# A minibinder for Pcatena_08320, edit by edit

Our target is the UPF0102 protein Pcatena_08320 from Parolsenella.

Target sequence: MEALDYRHKPVCELTPHEVGRLGEDIAASFLEMRGYEILDRNWRSSQGEADIVCRDGAEHVLVEVKSRALPPDYELAVYPEVAVDAEKLARYANMRLAYQARFEVPPSVRLDVIAVTLEEREERKAHVHYLRGISLQEVC

Starting binder: MRTIDIELKEEEKLERYIIKEEDDEGNIYIKEVVIPKSVLKKHELFLTILLDPSGRPRIIGASMRPRR

Co-folded model of the target and the binder:
Amino acid sequence: MEALDYRHKPVCELTPHEVGRLGEDIAASFLEMRGYEILDRNWRSSQGEADIVCRDGAEHVLVEVKSRALPPDYELAVYPEVAVDAEKLARYANMRLAYQARFEVPPSVRLDVIAVTLEEREERKAHVHYLRGISLQEVC
Amino acid sequence: MRTIDIELKEEEKLERYIIKEEDDEGNIYIKEVVIPKSVLKKHELFLTILLDPSGRPRIIGASMRPRR
Repeated sequence: MEALDYRHKPVCELTPHEVGRLGEDIAASFLEMRGYEILDRNWRSSQGEADIVCRDGAEHVLVEVKSRALPPDYELAVYPEVAVDAEKLARYANMRLAYQARFEVPPSVRLDVIAVTLEEREERKAHVHYLRGISLQEVC
Repeated sequence: MRTIDIELKEEEKLERYIIKEEDDEGNIYIKEVVIPKSVLKKHELFLTILLDPSGRPRIIGASMRPRR
């Protein structure tokens, strides 16, 4: 129905919701470029949500996508830190268990985070920061 | 020398990046970077993707940083 107008809008005109949708589309495309199979979008459980569920070979991947847009006069600070604190890691661990519980033979499950920063100075660009395989050990 | 495209080919134990570069005269150079997946698990990946609304997105930059 919707013609995906946000894909053609100037980045500075995107609403927060449109930024989120575009970021998820870019993340999904990126995952497909890496050879992953998209299994689901907007997966939900009592323990949390994953924006994308995909498969990397035999391993299932729960992906959180964080999106933002830079203003047109931004400084070249294109590396916002993707902070994954202890509370988020505990939530991710619980999400993994909830996902695995839906299977008779639970698959191996990985948690990935993708941060997408949109900007458009000359051309429309996405800066993707990919954290492949979040580990509970990283909290420490 | 400017990166104009990076093609990712996923394999069982590694990822293969085919990088196309263009010089000021328009000559195209192709190089290949092969990274074991075990190394990728220990690194953060940063990409720059050119968004063409009429075409497919293209990776035009890539770098890695060791994970803390």

Every structure and outcome here comes from computation, and none from experiment.

## The binder's loop, helix and pairing strand

We begin with P53→E, at a binder loop proline that only grazes target H8. If this edit goes ahead, the baseline, our starting design, is predicted to remain by far the better binder. The variant has no reliable placement on the target, which so faint a contact does little to explain.

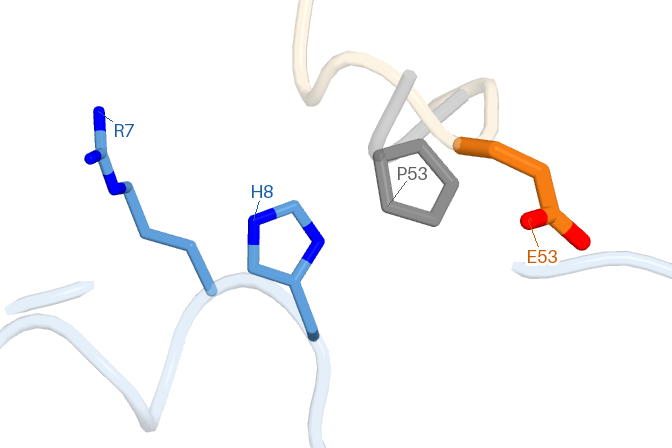
P53→E near target R7 and H8, with the old side chain gray, the new one orange and target residues blue. Only one of the repeated predictions is pictured each time, with dashes for its possible hydrogen bonds; some don't hold up in repeat predictions, and the text doesn't count them.

Next is K37→T, in the binder's helix, where the lysine makes no lasting target contact. Against the baseline, predicted binding is weaker. T37 rests on target R132, while binder E10 and L45 lose their packing on target R34 and F30 respectively, perhaps a poor exchange.

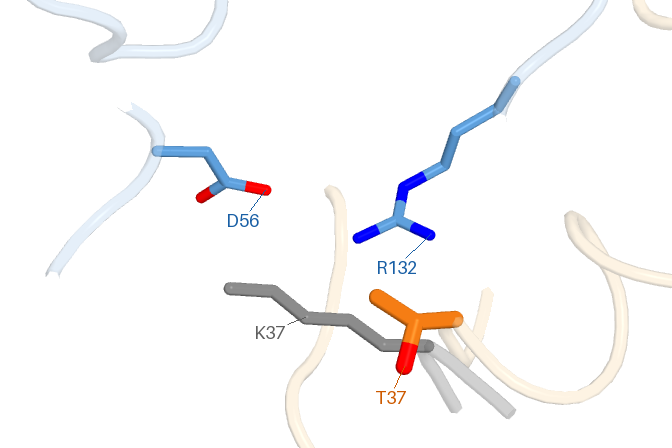
K37→T with target D56 and R132.

Now we pair L45→H with P53→Q. Binder L45 touches target F30 and Y130 and pairs backbones with the latter; P53 brushes target H8. For this pair, predicted binding is far lower, with no dependable pose. Histidine may be too polar for that aromatic patch, but we cannot separate the edits.

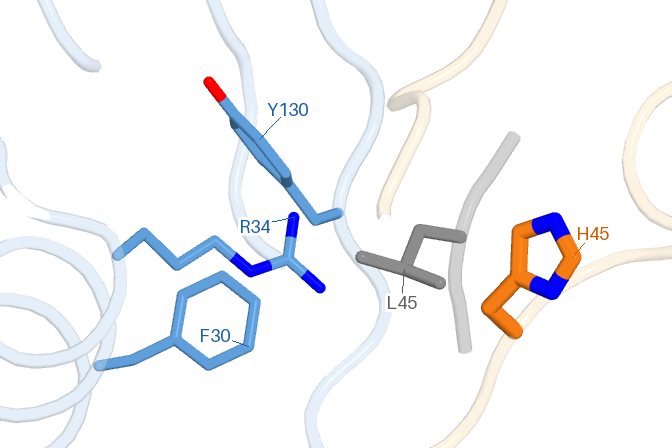
L45→H with target F30, R34 and Y130.

Consider E22→K with E44→D. Binder E22 has no stable target contact, whereas E44 hydrogen-bonds to target H129 and lies against it and L131. For predicted binding, the combination is highly detrimental, and no clear pose emerges. The shorter aspartate may fall short of H129, though the charge reversal could also matter.

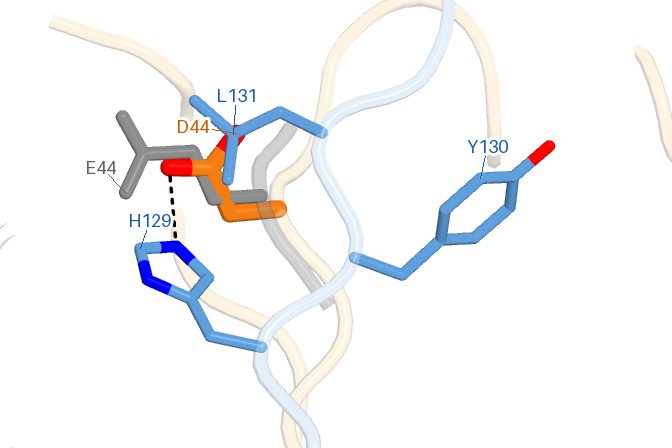
E44→D with target H129, Y130 and L131.

I49→Y changes a residue whose backbone bonds to target A126. Within the binder, this edit sharply decreases predicted affinity. The variant cannot be placed with confidence; plausibly, a tyrosine ring is too bulky where the target's helix meets its strand.

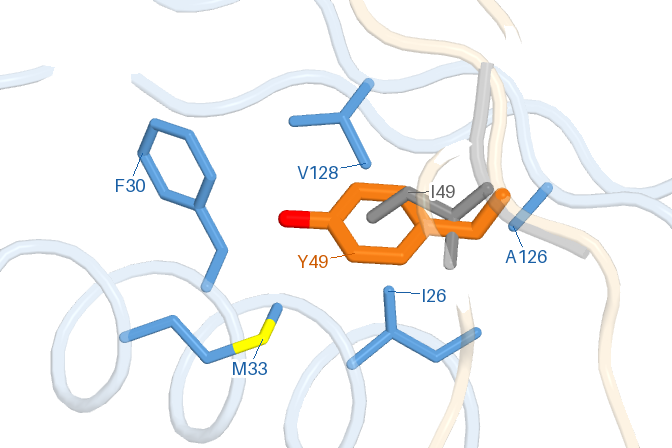
I49→Y with target I26, F30, M33, A126 and V128.

## Around target D56 and H8

We turn to E10→N. Binder E10 leans on target R34, close to the negative charge of target D56. If this edit goes ahead, the baseline is expected to be outperformed. N10 keeps the R34 contact and adds target G35, although binder L45 leaves target F30. A neutral amide probably relieves the repulsion between acids, and we carry it forward.

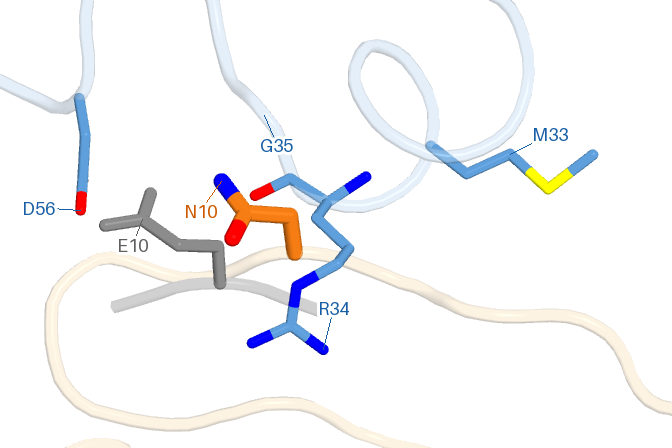
E10→N with target M33, R34, G35 and D56.

On this new baseline we revisit P53→E, with the proline skimming target R7 and H8. Variant versus baseline: about equivalent in predicted binding. E53 just reaches H8. The contacts do not explain why the same edit cost so much earlier, so we cannot call proline essential, though it stays.

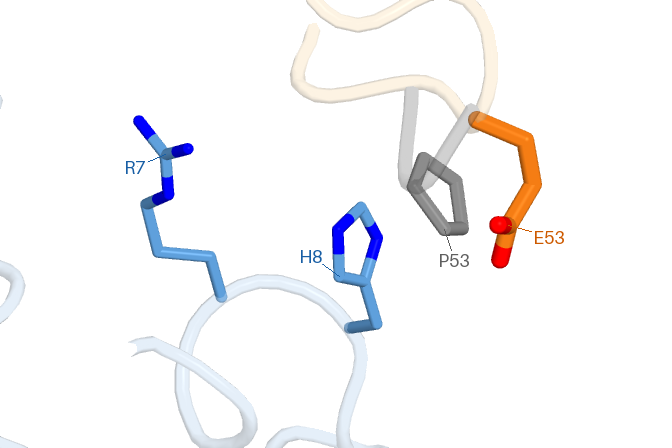
P53→E with target R7 and H8.

## Along the target's strand and helix

T48→V replaces a threonine that touches and hydrogen-bonds to target H127. For this edit, modelled binding is steady. Valine keeps the packing without the hydrogen bond, and binder L45 regains target F30. That bond seems dispensable, but the baseline retains threonine.

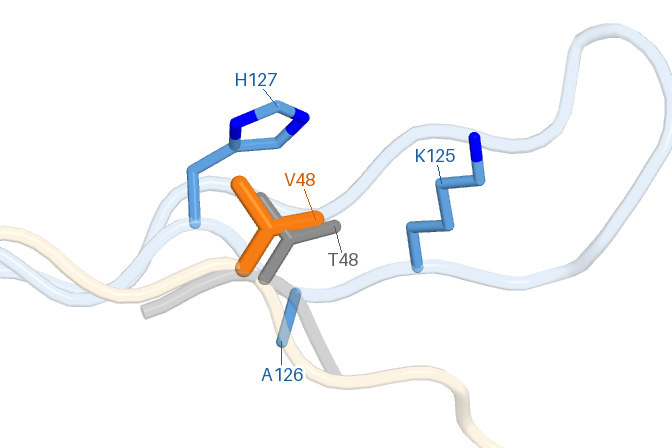
T48→V with target K125, A126 and H127.

E44→T returns us to the glutamate that engages target H129 and L131. For predicted binding, the edit is severely detrimental. T44 makes no lasting contact, the binder shifts, and its L8 and N10 come away from target R34. Together with the aspartate variant, this suggests that glutamate's reach matters.

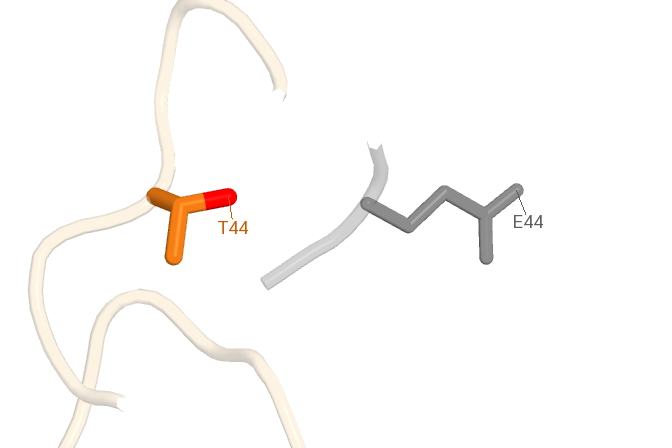
E44→T, with the old binder laid onto the new pose and no target residue near enough to draw.

Now take L8→I with L47→Y. Binder L8 touches target M33 and R34; L47 touches target F30 and pairs backbones with V128. Together, these changes increase the binder's predicted affinity, and both join the baseline.

I8 keeps only R34. Y47 retains leucine's contacts, adds packing on target V128 and Y130, and hydrogen-bonds to target R34. Binder N10 trades its packing for a hydrogen bond to target D56, and binder I49 gains target F30. A ring with a polar tip seems well suited to a hydrophobic patch bordered by arginine, though neither edit is tested alone.

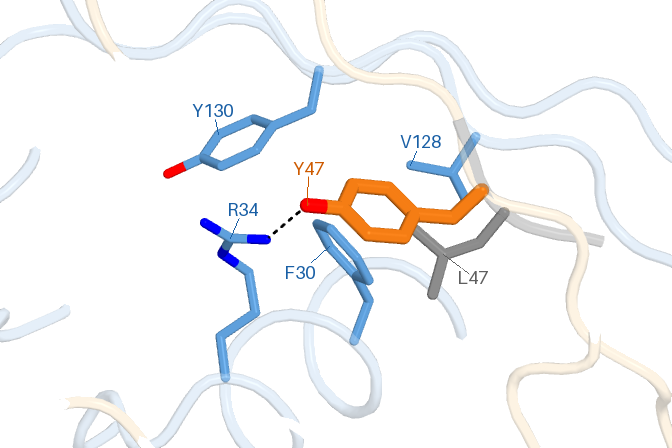
L47→Y with target F30, R34, V128 and Y130.

P57→K alters a loop proline in glancing contact with target S29 and M33. If it goes ahead, the baseline is predicted to be roughly matched. K57 lies against target I26 and S29 and hydrogen-bonds to the serine. Pinning down a flexible lysine may offset those gains, and we keep proline.

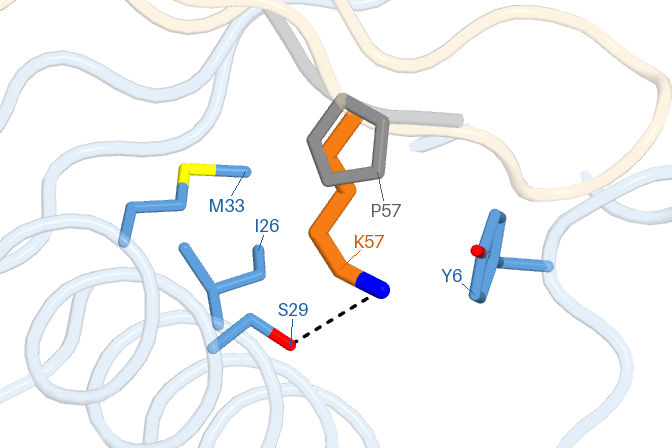
P57→K with target Y6, I26, S29 and M33.

Y47→N replaces the tyrosine spanning target F30, R34, V128 and Y130. Against the baseline, computed binding is far weaker, with no trustworthy pose. Asparagine can hydrogen-bond, but it probably lacks the hydrophobic surface that both leucine and tyrosine supply.

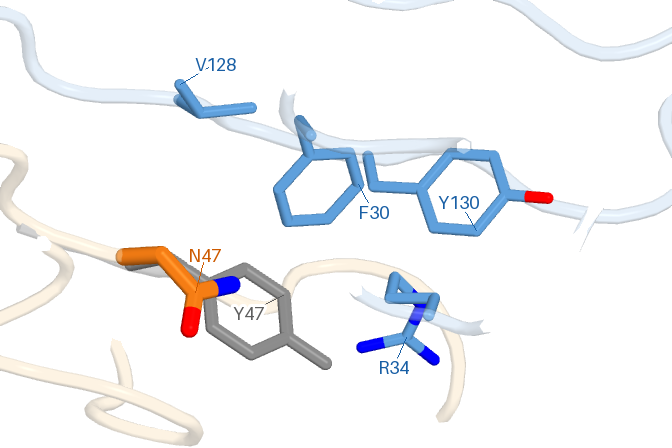
Y47→N with target F30, R34, V128 and Y130.

With L45→I, we change a leucine that holds target Y130 through both backbone and side chain. For this edit, predicted binding is lower. The backbone bond survives but the packing goes, while binder L51 picks up target K125. Branching nearer the backbone may keep isoleucine from reaching the ring.

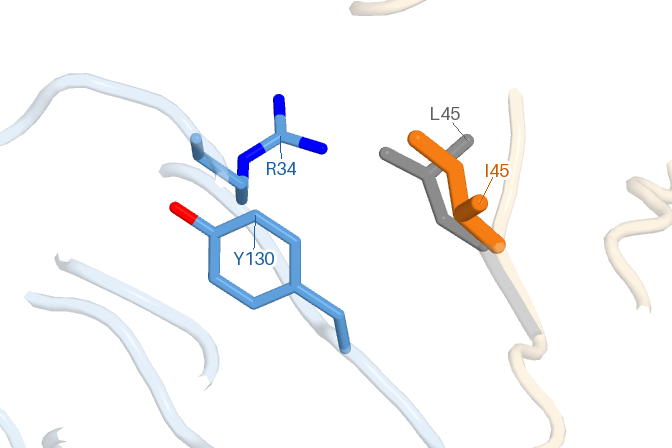
L45→I with target R34 and Y130.

## The binder's tail and the end of its pairing strand

R68→W edits the binder's terminal residue, which has no regular partner on the target. For predicted binding, it is neutral. W68 merely brushes target Q137, probably burying too little of its ring to matter, so arginine stays.

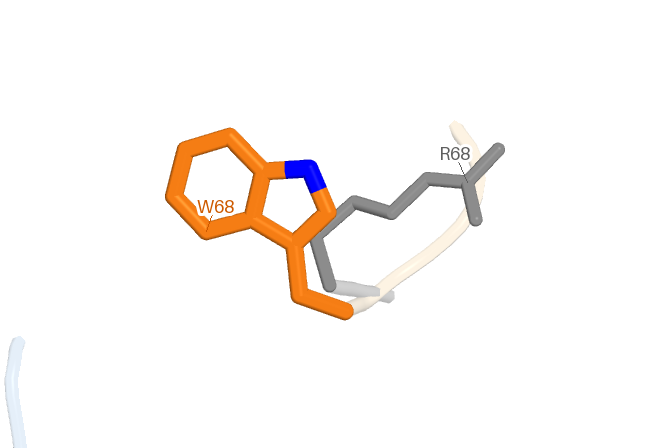
R68→W, with no target residue near enough to draw.

Next come L51→K and R67→L together. Binder L51 touches target I26 and R124 and bonds to the latter's backbone. Binder R67 bonds to the backbones of target R132 and G133 and forms a salt bridge with E138. These changes greatly decrease the binder's expected affinity, leaving no credible pose. Either a charge beside I26 or the loss of arginine's polar bonds could be responsible.

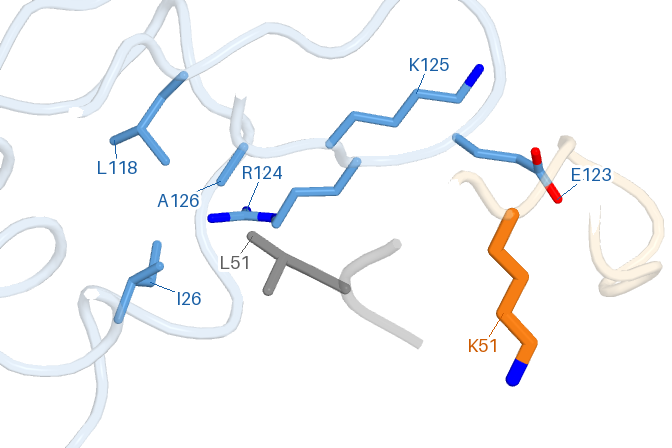
L51→K, with the variant laid onto the earlier pose, beside target I26, L118, E123, R124, K125 and A126.

L50→Y swaps a leucine resting on target E123 and K125. If it goes ahead, the baseline is expected to be matched. Y50 touches only E123, while binder L51 takes up K125. The ring seems to add little beside these charged residues, and we keep leucine.

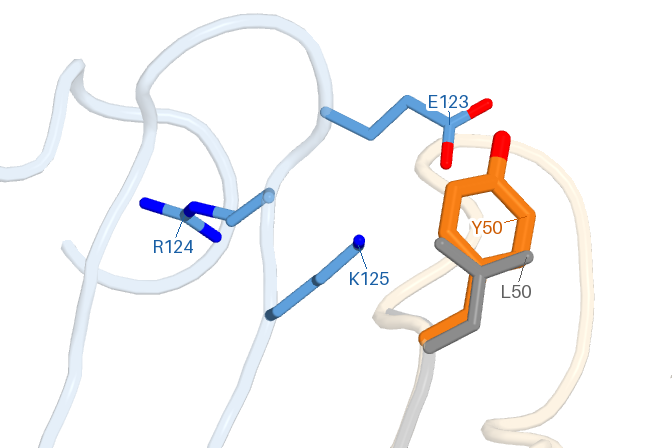
L50→Y with target E123, R124 and K125.

I49→L concerns an isoleucine now nestled against target F30, M33 and V128. This change leaves the binder's predicted affinity about the same. L49 keeps F30, V128 and the backbone bond to target A126, but loses M33. Binder Y47 and T48 give up some contacts while L51 gains others, so the changes may balance. Isoleucine stays.

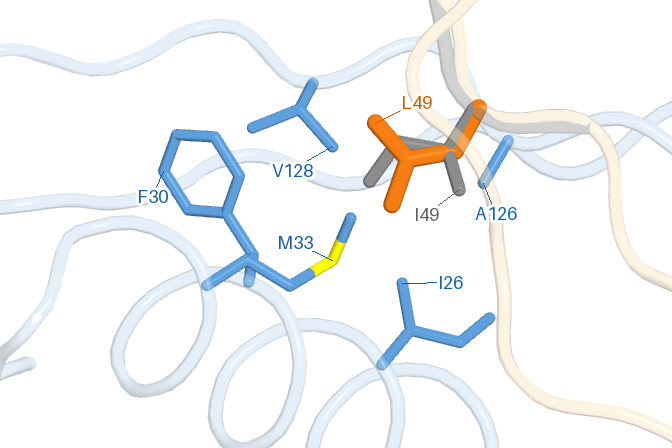
I49→L with target I26, F30, M33, A126 and V128.

## The whole interface

The best design carries L8→I, E10→N and L47→Y, and is predicted to bind far better than the start.

Final binder: MRTIDIEIKNEEKLERYIIKEEDDEGNIYIKEVVIPKSVLKKHELFYTILLDPSGRPRIIGASMRPRR

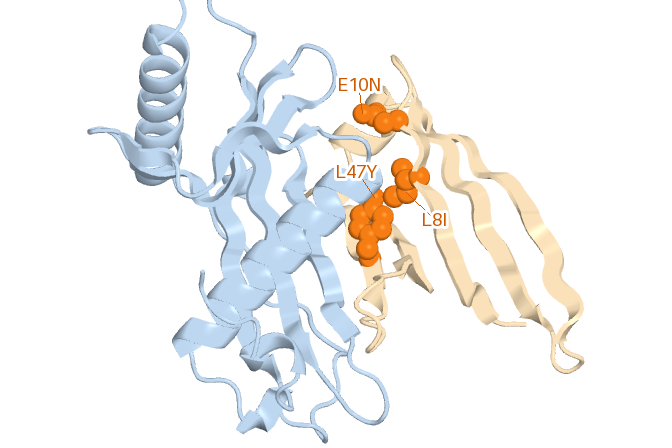
The final complex, with the target pale blue, the binder pale orange and side chains that differ from the start as orange spheres.

So what does this target want? The predictions favor a binder strand that pairs with the target's backbone from R124 to Y130, through binder positions 45, 47, 49 and 51. They favor leucine at 45, tyrosine at 47 alongside isoleucine at 8, and isoleucine or leucine at 49. Around that core, they prefer neutral asparagine at binder position 10 and glutamate at 44, and support keeping L51 and R67, although those two are only changed together.

Binder positions 48, 50, 57 and 68 tolerate the replacements tried, while 53 gives mixed results. The predictions advise against an acid facing target D56 and, on the binder, threonine at 37, a shorter side chain at 44, isoleucine at 45, a small polar residue at 47 or a bulky ring at 49.